Target: YCII-related domain-containing protein from Leptospirillum ferrooxidans, sequence: MVLYTVVIRYAKSREEVGAVVESHRAYLDGFIENGMLLASGPLETGDGGILWVRANSRESLMEMIEGDPYSLSGVAEFSVLGFDVKKLAPGMVSTLSV

Starting antibody Fv, heavy and light chains, each numbered sequentially as shown: VH: EVHLVESGGGLVQPGRSLRLSCAASGFLSEFSVLHWVRQAPGKGLEWVSDISVGVDLAGYADSVKGRFTVSRDNAKNSLYLQMNSLRGEDTAIYYCAKTTPRRGGGFFFIMDVWGQGTTVTVSS VL: DIQMTQSPILLSASVGDRVTITCRASQSNSYRFNWYQQRTNGSPRLLIYAASHLESGVPSRFSGSGSGTDFTLTINSLQPDDEADYYCQQKYRPGSITFGAGTRLEIK

Folding the sequences together gives this model.
Amino acid sequence: MVLYTVVIRYAKSREEVGAVVESHRAYLDGFIENGMLLASGPLETGDGGILWVRANSRESLMEMIEGDPYSLSGVAEFSVLGFDVKKLAPGMVSTLSV
Amino acid sequence: EVHLVESGGGLVQPGRSLRLSCAASGFLSEFSVLHWVRQAPGKGLEWVSDISVGVDLAGYADSVKGRFTVSRDNAKNSLYLQMNSLRGEDTAIYYCAKTTPRRGGGFFFIMDVWGQGTTVTVSS
Amino acid sequence: DIQMTQSPILLSASVGDRVTITCRASQSNSYRFNWYQQRTNGSPRLLIYAASHLESGVPSRFSGSGSGTDFTLTINSLQPDDEADYYCQQKYRPGSITFGAGTRLEIK
């Protein structure tokens, strides 16, 4: 099973990002609901965020990223780190339906 | 465009089981969520359950939890509802509906495609 | 837990009239209000999403408004084809979807 860590880094001012943040959060809520987005939150540094995503392919993940208001407005850059899951805590097995 | 067609409804006695199907034609995005929504005679709409297309995440209304199971067959582009321990209050038209996250922001949880429905009657 | 009160339950009006249907949530939430139409013997159809956005293909005489706990569907210049049941809908966070009880609009 492959999981993805997506790192978001702001590319514009906090004011410019702030104008889009509500749309971005609402977009992510759809992916919480459809099960693709497992977790998200701000970076400790305050200059971006992280998404944990399960997707059938990297192509599917990129389609999700490209539809994000942050991506469409150009206020943030996205980096993707995919990893093969080799160890999984017992509680995570049922959550990921593995 | 996506089209949804429900089938499998019928007359069944209380306590028995029935399986509904929803066939999707056209492109079904892996971002989509498929829903079952029912409507009792003369009543309004009631959400029953859903399942995500991409990762098979299922959800249930409290009134059906433990009795109904939603599932998908990706190869057949189909959604199923297994209904066990049926009760008179489960009598309804059952609709299949689709939600897809939209690009550019969060108009989510809209059901923008609906099937024609299939009728389930639970009666002695 | 969010409860929704849709009113009126029954509305009778004439072609050309302006009508208003309301939904009130028991508490405010961050999720969107949507409106659906269901004609006799038909399936539900999305009209308005995110409280005020008109779905593609829906006539502009339909409009939605509201915020917080109170939401309104307005139909300007009623047409015969507008005779239907109307439902509001929202989702309270990740979890269950809730519909209003419905409003029957009769054209007379």
């Amino acid at each position: 099973m492959v999981l993805y860590t997506v790192v978001i880094r702001y590319a514009k001012s906090r004011e410019e990002v702030g104008a889009v943040v509500e749309s971005h959060r609402a977009y992510l809520d759809g992916f919480i609901e459809n099960g693709m987005l497992l977790a998200s939150g701000p970076l400790e540094t305050g200059d971006g965020g992280i998404l944990w995503v399960r997707a059938n392919s990297r192509e599917s993940l990129m389609e999700m990223i490209e539809g994000d208001p942050y991506s469409l407005s150009g206020v943030a850059e996205f980096s993707v780190l995919g990893f093969d899951v080799k160890k999984l805590a017992p509680g995570m097995v049922s959550t990921l339906s593995v | 465009e996506v089209h949804l067609v429900e089938s499998g409804g019928g007359l069944v006695q209380p306590g028995r089981s029935l399986r509904l199907s929803c066939a999707a034609s056209g492109f079904l995005s892996e971002f989509s969520v498929l829903h079952w929504v029912r409507q009792a005679p003369g009543k309004g709409l009631e959400w029953v359950s859903d399942i995500s297309v991409g990762v098979d995440l299922a959800g249930y209304a409290d009134s059906v939890k433990g009795r109904f199971t939603v599932s998908r067959d990706n190869a057949k582009n189909s959604l199923y509802l297994q209904m066990n321990s049926l009760r008179g209050e489960d009598t309804a038209i059952y609709y299949c509906a689709k939600t897809t996250p939209r690009r550019g922001g969060g108009f989510f949880f809209i059901m923008d495609v609906w099937g024609q429905g299939t009728t389930v009657t639970v009666s002695s | 837990d969010i409860q929704m009160t849709q009113s009126p339950i029954l509305l009778s009006a004439s072609v050309g009239d302006r009508v208003t249907i309301t939904c009130r949530a028991s508490q405010s939430n961050s999720y969107r209000f949507n409106w659906y139409q269901q004609r006799t013997n038909g399936s539900p159809r999305l009209l308005i999403y995110a409280a005020s956005h008109l779905e593609s293909g829906v006539p502009s005489r339909f409009s939605g408004s509201g915020s917080g706990t109170d939401f309104t569907l307005t139909i300007n210049s009623l047409q015969p084809d507008d005779e239907a049941d109307y439902y509001c809908q929202q989702k309270y966070r990740p979890g269950s979807i809730t519909f209003g009880a419905g409003t029957r609009l009769e054209i007379k």

Every structure and every binding outcome here is computed; nothing has been measured.

### Candidate 1: heavy Val55 to Ser, heavy Gly104 to Leu

Checked heavy Val55 to Ser with heavy Gly104 to Leu in silico; looks like a binder downgrade from the starting design, the first incumbent. In CDR-H2, Val55 sits against target Gly35 and Arg54. Ser55 keeps Arg54, adding a backbone hydrogen bond to it, and its side chain bonds to the backbone of Gly35. In CDR-H3, Gly104 shares a backbone-to-backbone hydrogen bond with target Gly67, and Leu104 makes no lasting contact. The pose also shifts, and heavy Arg103 loses its bond to the backbone of target Glu66. The lost CDR-H3 contacts may outweigh the new polar ones, but the pair can't be separated. The incumbent stays.

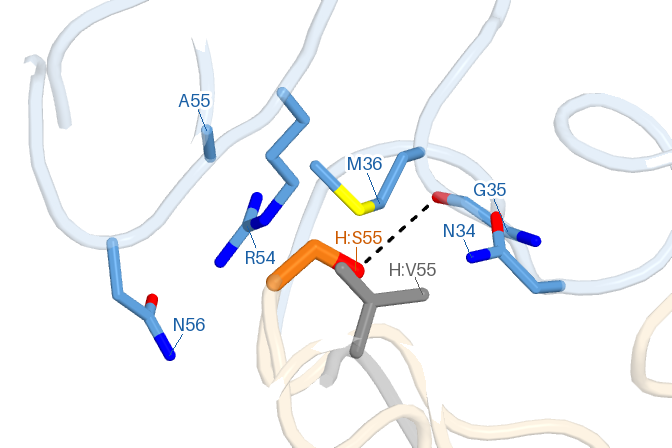
Heavy Val55 to Ser near target Asn34, Gly35, Met36, Arg54, Ala55 and Asn56, with the old side chain gray, the new one orange and target residues blue. Only one of the repeated predictions is pictured each time, with dashes for its possible hydrogen bonds; the text follows the consensus of the predictions, so the two can differ.

### Candidate 2: heavy Phe31 to Thr, heavy Arg103 to His

Heavy Phe31 to Thr and heavy Arg103 to His, when placed in the incumbent, are predicted to shift binding strongly and unfavorably. Phe31, in CDR-H1, lies against target Phe31, Met36, Glu63 and Met64, and its backbone hydrogen-bonds to Asn34. Arg103, in CDR-H3, bonds to the backbone of target Glu66 and rests on Gly67. The model can't place the mutant reliably, so there are no new contacts to read. Thr is smaller and not aromatic, so it probably fills that largely greasy patch poorly. The incumbent stays.

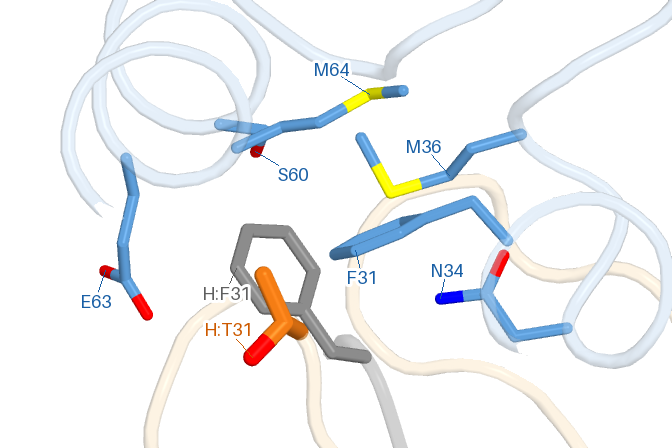
Heavy Phe31 to Thr near target Phe31, Asn34, Met36, Ser60, Glu63 and Met64.

### Candidate 3: heavy Pro101 to His, light Arg32 to Lys

Swapping in heavy Pro101 to His and light Arg32 to Lys is predicted to leave a weaker binder of the target. Pro101, in CDR-H3, sits against target Gly30 and Phe31. His101 keeps Phe31, gives up Gly30, and both touches and hydrogen-bonds to Tyr27. In CDR-L1, Arg32 only grazes target Ala26, and Lys32 reaches nothing lasting. Heavy Glu30 even gains contact with target Asn56, so the contacts don't explain the drop. The incumbent stays.

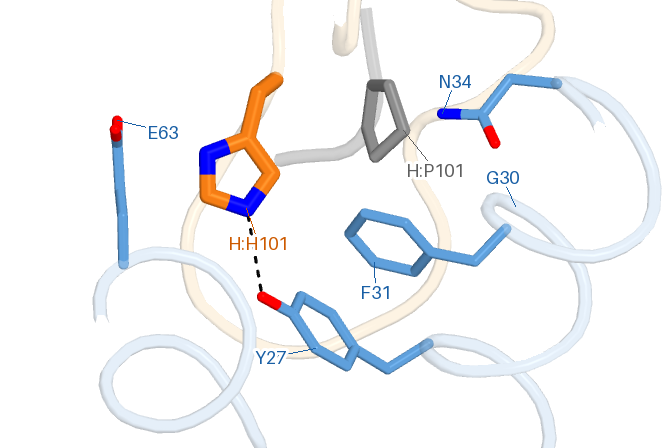
Heavy Pro101 to His near target Tyr27, Gly30, Phe31, Asn34 and Glu63.

### Candidate 4: heavy Ser52 to Arg, light Arg32 to Trp

The binder is changed by heavy Ser52 to Arg and light Arg32 to Trp. What follows for predicted binding is severe impairment. Ser52, in CDR-H2, nestles against target Asn34 and hydrogen-bonds to its backbone; light Arg32 still only grazes Ala26. The mutant has no trustworthy pose. Arg is far bulkier than Ser, so crowding at heavy 52 is a plausible cause, though the light-chain mutation could contribute. The incumbent stays.

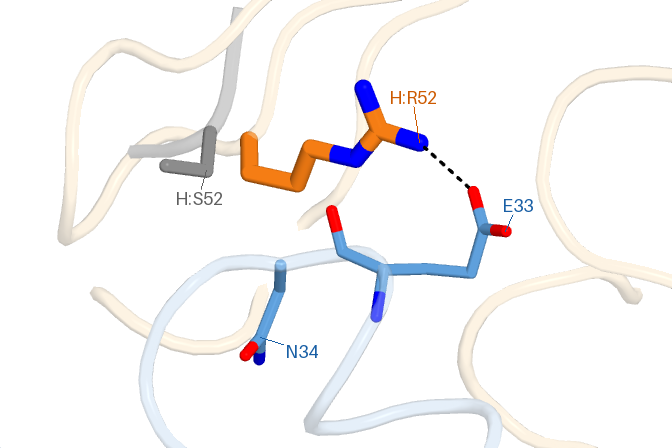
Heavy Ser52 to Arg near target Glu33 and Asn34.

### Candidate 5: heavy Gly54 to Phe, heavy Phe109 to Trp

Predicted binding to the target is what is examined for the heavy Gly54 to Phe plus heavy Phe109 to Trp variant, and the result is a gain over the incumbent. In CDR-H2, Gly54 offers only a backbone hydrogen bond to target Asn56, while Phe54 covers Gly35, Met36, Arg54, Ala55 and Asn56. In CDR-H3, Phe109 leans on target Glu33; Trp109 instead contacts Gly30 and Phe31 and hydrogen-bonds to the backbone of Tyr27. The pose shifts too. The larger aromatic surface likely helps, but the credit is shared. Both mutations carry forward in the new incumbent.

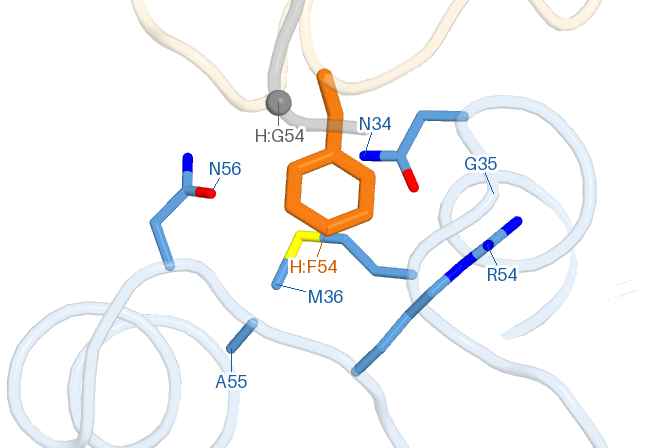
Heavy Gly54 to Phe near target Asn34, Gly35, Met36, Arg54, Ala55 and Asn56.

### Candidate 6: heavy Glu30 to Leu, heavy Phe54 to Pro

Entry type: variant. Change: heavy Glu30 to Leu, heavy Phe54 to Pro. Predicted verdict: strongly destabilizing for binding. Glu30, in CDR-H1, hydrogen-bonds to target Asn56 and Ser60; Leu30 can't, and rests on Glu63 instead. Pro54 keeps only Met36 and Asn56 of the five target residues Phe54 covers. Losing polar bonds at one site and aromatic bulk at the other probably both hurt, in unknown proportion. The incumbent stays.

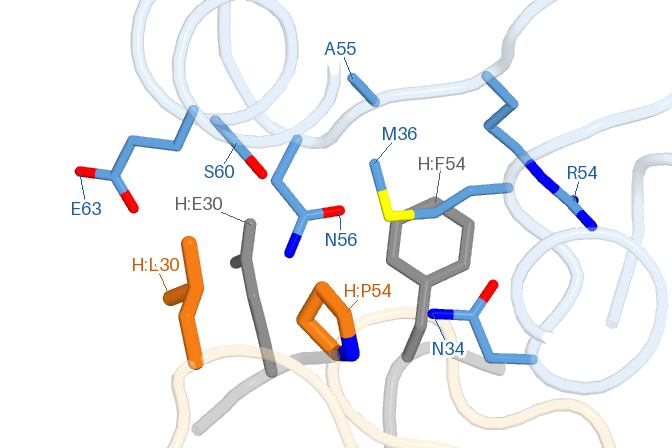
Heavy Phe54 to Pro and heavy Glu30 to Leu near target Asn34, Met36, Arg54, Ala55, Asn56, Ser60 and Glu63.

### Candidate 7: heavy Glu30 to Gln, heavy Phe54 to Val

Checked heavy Glu30 to Gln with heavy Phe54 to Val in silico; looks like a binder downgrade. Gln30 stays polar, hydrogen-bonding to target Ser60 and Glu63 but giving up Asn56. Val54 touches Met36 and makes a backbone hydrogen bond to Asn56, losing the rest of Phe54's coverage. The pose shifts, and heavy Trp109 drops its bond to the backbone of target Tyr27. Val is probably too small to replace Phe here, though Gln30 may share the blame. The incumbent stays.

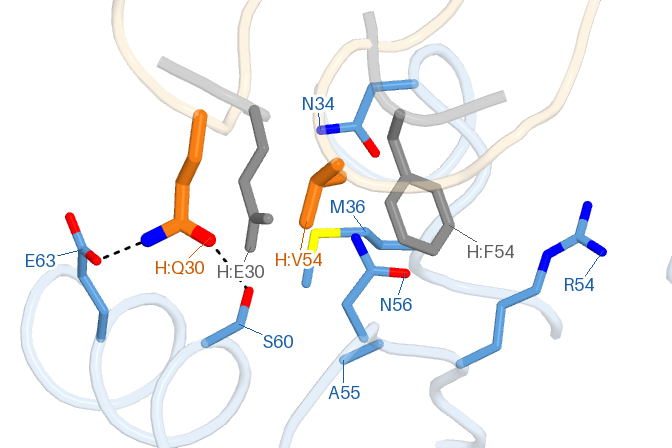
Heavy Phe54 to Val and heavy Glu30 to Gln near target Asn34, Met36, Arg54, Ala55, Asn56, Ser60 and Glu63.

### Candidate 8: light Lys91 to Tyr, light Pro94 to Arg

Light Lys91 to Tyr and light Pro94 to Arg, when placed in the incumbent, are predicted to leave binding about where it was. Both sit in CDR-L3. Lys91 forms a salt bridge with target Glu33, and Tyr91 replaces it with a hydrogen bond. Pro94 touches Asp29, Ile32 and Glu33; Arg94 concentrates on Glu33, bonding to its backbone. Polar replacements around an acidic residue plausibly offset what is lost. The incumbent stays.

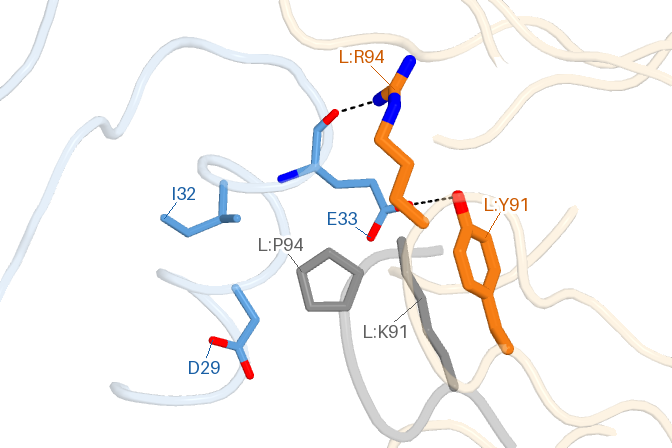
Light Pro94 to Arg and light Lys91 to Tyr near target Asp29, Ile32 and Glu33.

### Candidate 9: heavy Phe31 to Leu, heavy Pro101 to Glu

Swapping in heavy Phe31 to Leu and heavy Pro101 to Glu is predicted to leave a much weaker binder of the target. Phe31 still covers target Phe31, Met36, Glu63 and Met64, while Pro101 now just skims Tyr27 and Phe31. Again the mutant's pose is too uncertain to read. Leu is greasy but lacks the aromatic ring, which may matter here; Glu101 could be at fault as well. The incumbent stays.

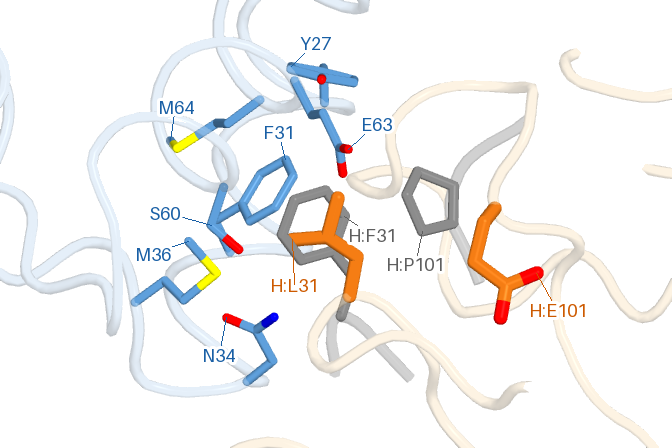
Heavy Phe31 to Leu and heavy Pro101 to Glu near target Tyr27, Phe31, Asn34, Met36, Ser60, Glu63 and Met64.

### Candidate 10: heavy Gly105 to Val, heavy Gly106 to Leu

The binder is changed by heavy Gly105 to Val and heavy Gly106 to Leu. What follows for predicted binding is no clear net effect. Both are in CDR-H3. Gly105 touches nothing lasting, while Val105 meets target Leu72 and makes a backbone hydrogen bond to Ser23. Gly106 brushes Pro69 and Leu72; Leu106 merely brushes Ser23. The added contacts don't show up as a predicted gain, and the contacts don't say why. The incumbent stays.

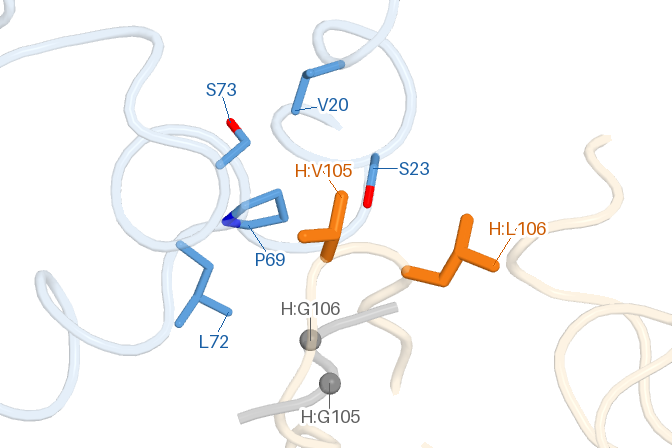
Heavy Gly105 to Val and heavy Gly106 to Leu near target Val20, Ser23, Pro69, Leu72 and Ser73, with the old binder laid onto the new pose.

### Candidate 11: light Ser30 to Glu, light Arg32 to His

Predicted binding to the target is what is examined for the light Ser30 to Glu plus light Arg32 to His variant, and the result is a gain over the incumbent. Both are in CDR-L1. Neither Ser30 nor Glu30 holds a lasting target contact. In this incumbent, Arg32 touches target Ala26 and forms a salt bridge with Asp29; His32 keeps Ala26 and hydrogen-bonds to Asp29. Heavy Phe107 also picks up target Pro69. These modest changes don't fully explain the gain. Both mutations carry forward in the new incumbent.

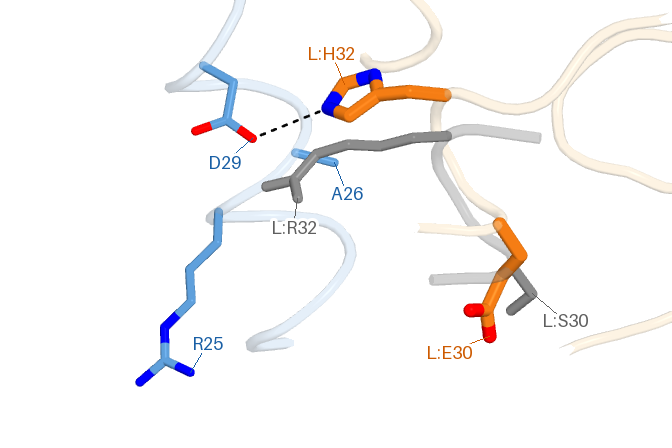
Light Arg32 to His and light Ser30 to Glu near target Arg25, Ala26 and Asp29.

### Candidate 12: heavy Phe54 to Asn, heavy Phe107 to Leu

Entry type: variant. Change: heavy Phe54 to Asn, heavy Phe107 to Leu. Predicted verdict: strongly destabilizing for binding. Asn54 touches and hydrogen-bonds to target Asn56 but abandons Gly35, Met36, Arg54 and Ala55. In CDR-H3, Phe107 covers target Ser23, Tyr27 and Pro69, and Leu107 holds none of them. Two aromatic contact surfaces vanish together, which likely accounts for much of the drop without saying which matters more. The incumbent stays.

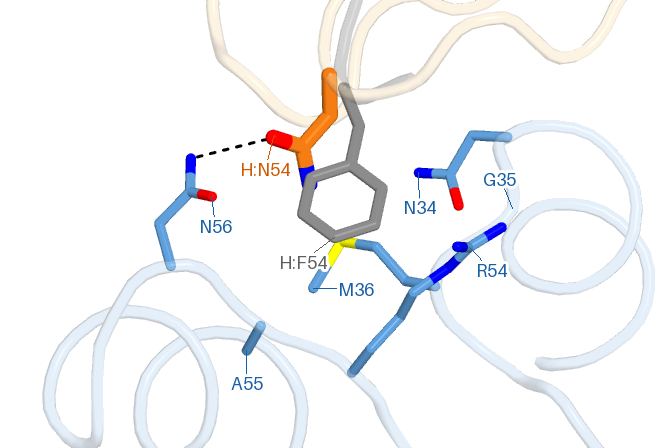
Heavy Phe54 to Asn near target Asn34, Gly35, Met36, Arg54, Ala55 and Asn56.

### Candidate 13: heavy Phe31 to Asn, heavy Val33 to Lys

Checked heavy Phe31 to Asn with heavy Val33 to Lys in silico; looks like a severe binder downgrade. Asn31 only skims target Phe31, Asn34 and Met36. Val33, also in CDR-H1, sits against target Glu33 and Asn34, and Lys33 forms a salt bridge with Glu33. The pose shifts. The new charge pairing evidently doesn't make up for the other changes, and small, polar Asn is probably a poor stand-in for Phe. The incumbent stays.

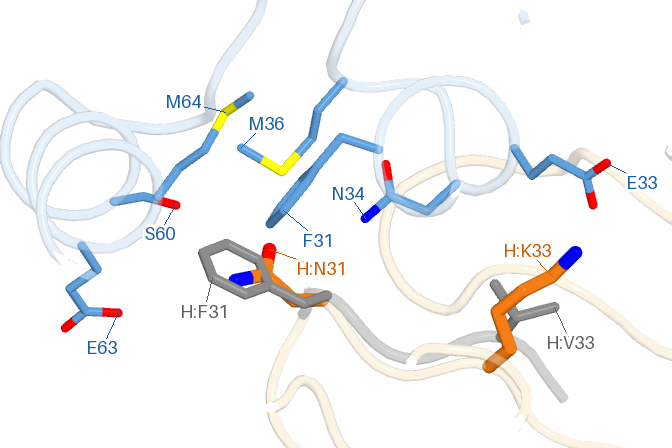
Heavy Phe31 to Asn and heavy Val33 to Lys near target Phe31, Glu33, Asn34, Met36, Ser60, Glu63 and Met64.

### Candidate 14: heavy Ser52 to His, heavy Trp109 to Thr

Heavy Ser52 to His and heavy Trp109 to Thr, when placed in the incumbent, are predicted to shift binding unfavorably. His52 touches target Glu33 and Asn34 but loses Ser52's hydrogen bond to the Asn34 backbone. Thr109 reaches nothing lasting, so Trp109's contacts with Gly30, Phe31 and the Tyr27 backbone disappear. The pose shifts as well. Thr is likely too small to span that gap, but His52 may contribute. The incumbent stays.

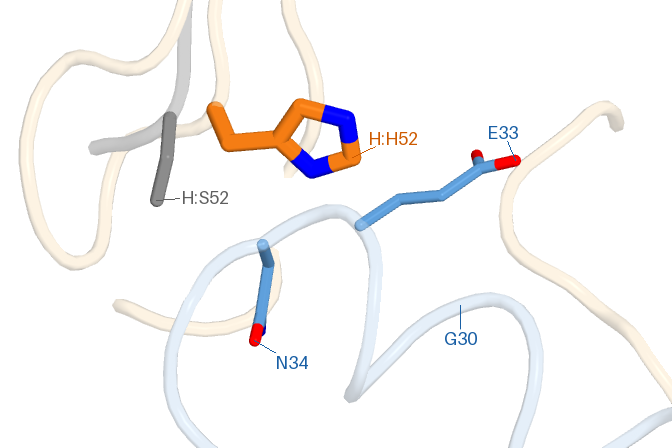
Heavy Ser52 to His near target Gly30, Glu33 and Asn34.

### Candidate 15: heavy His35 to Arg, heavy Trp109 to Gln

Swapping in heavy His35 to Arg and heavy Trp109 to Gln is predicted to leave an about equally good binder of the target. His35, in CDR-H1, grazes target Glu33, while Arg35 forms a salt bridge with it. Gln109 gives up Trp109's contacts and hydrogen-bonds to Glu33. Heavy Phe107 loses Ser23, Tyr27 and Pro69. The new polar bonds to acidic Glu33 may offset those losses. The incumbent stays.

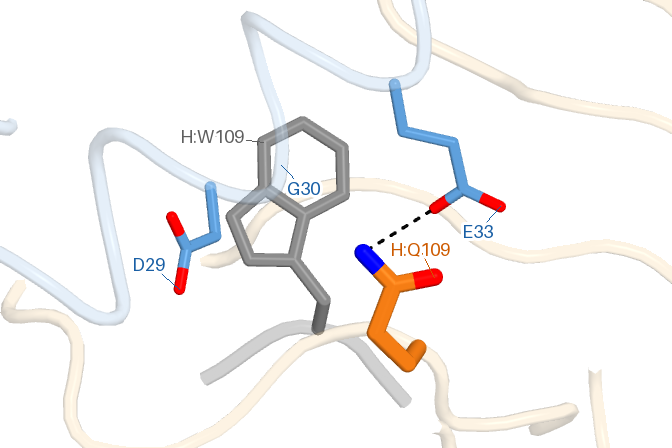
Heavy Trp109 to Gln near target Asp29, Gly30 and Glu33, with the old binder laid onto the new pose.

### What this target wants from a binder

The overall best is the candidate 11 design, predicted to bind better than the start. It carries heavy Gly54 to Phe, heavy Phe109 to Trp, light Ser30 to Glu and light Arg32 to His: VH: EVHLVESGGGLVQPGRSLRLSCAASGFLSEFSVLHWVRQAPGKGLEWVSDISVFVDLAGYADSVKGRFTVSRDNAKNSLYLQMNSLRGEDTAIYYCAKTTPRRGGGFFWIMDVWGQGTTVTVSS VL: DIQMTQSPILLSASVGDRVTITCRASQSNEYHFNWYQQRTNGSPRLLIYAASHLESGVPSRFSGSGSGTDFTLTINSLQPDDEADYYCQQKYRPGSITFGAGTRLEIK

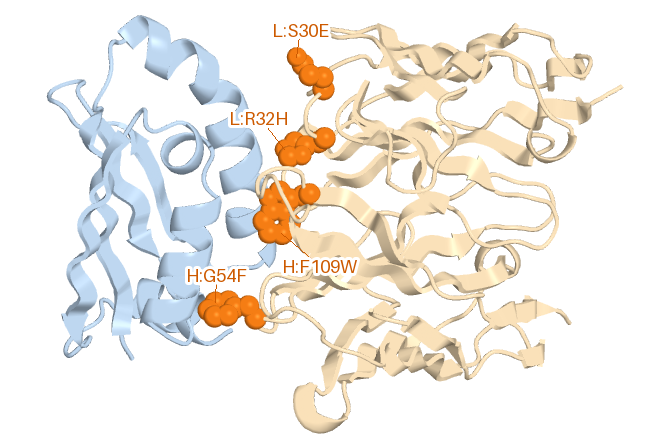
The whole final complex, target pale blue and binder pale orange, with side chains that differ from the start as orange spheres.

All of this is what the predictions favor, and since every candidate pairs two mutations, no position is cleanly isolated.

Heavy 31 and heavy 54 look like the main anchors, and both favor Phe. At 31, Thr, Leu and Asn each come with a large predicted loss; at 54, Pro, Val and Asn all come with losses. Avoid small or polar replacements at either. Heavy 107 also seems to favor Phe, on the evidence of one paired trial.

Heavy 52 favors small, polar Ser beside target Asn34; bulkier Arg and His both appear in losing pairs. Heavy 30 favors Glu, since Leu and even polar Gln do so too. Heavy 101 is best left as Pro.

Heavy 109 is more forgiving: Trp arrives with a gain, Thr with a loss, and Gln holds level alongside Arg35. Around target Glu33, basic or hydrogen-bonding side chains suit, as at light 91 and 94, but a new salt bridge there doesn't rescue a design that also loses heavy Phe31. At light 32, His beside target Asp29 is favored, with the credit shared with light Glu30.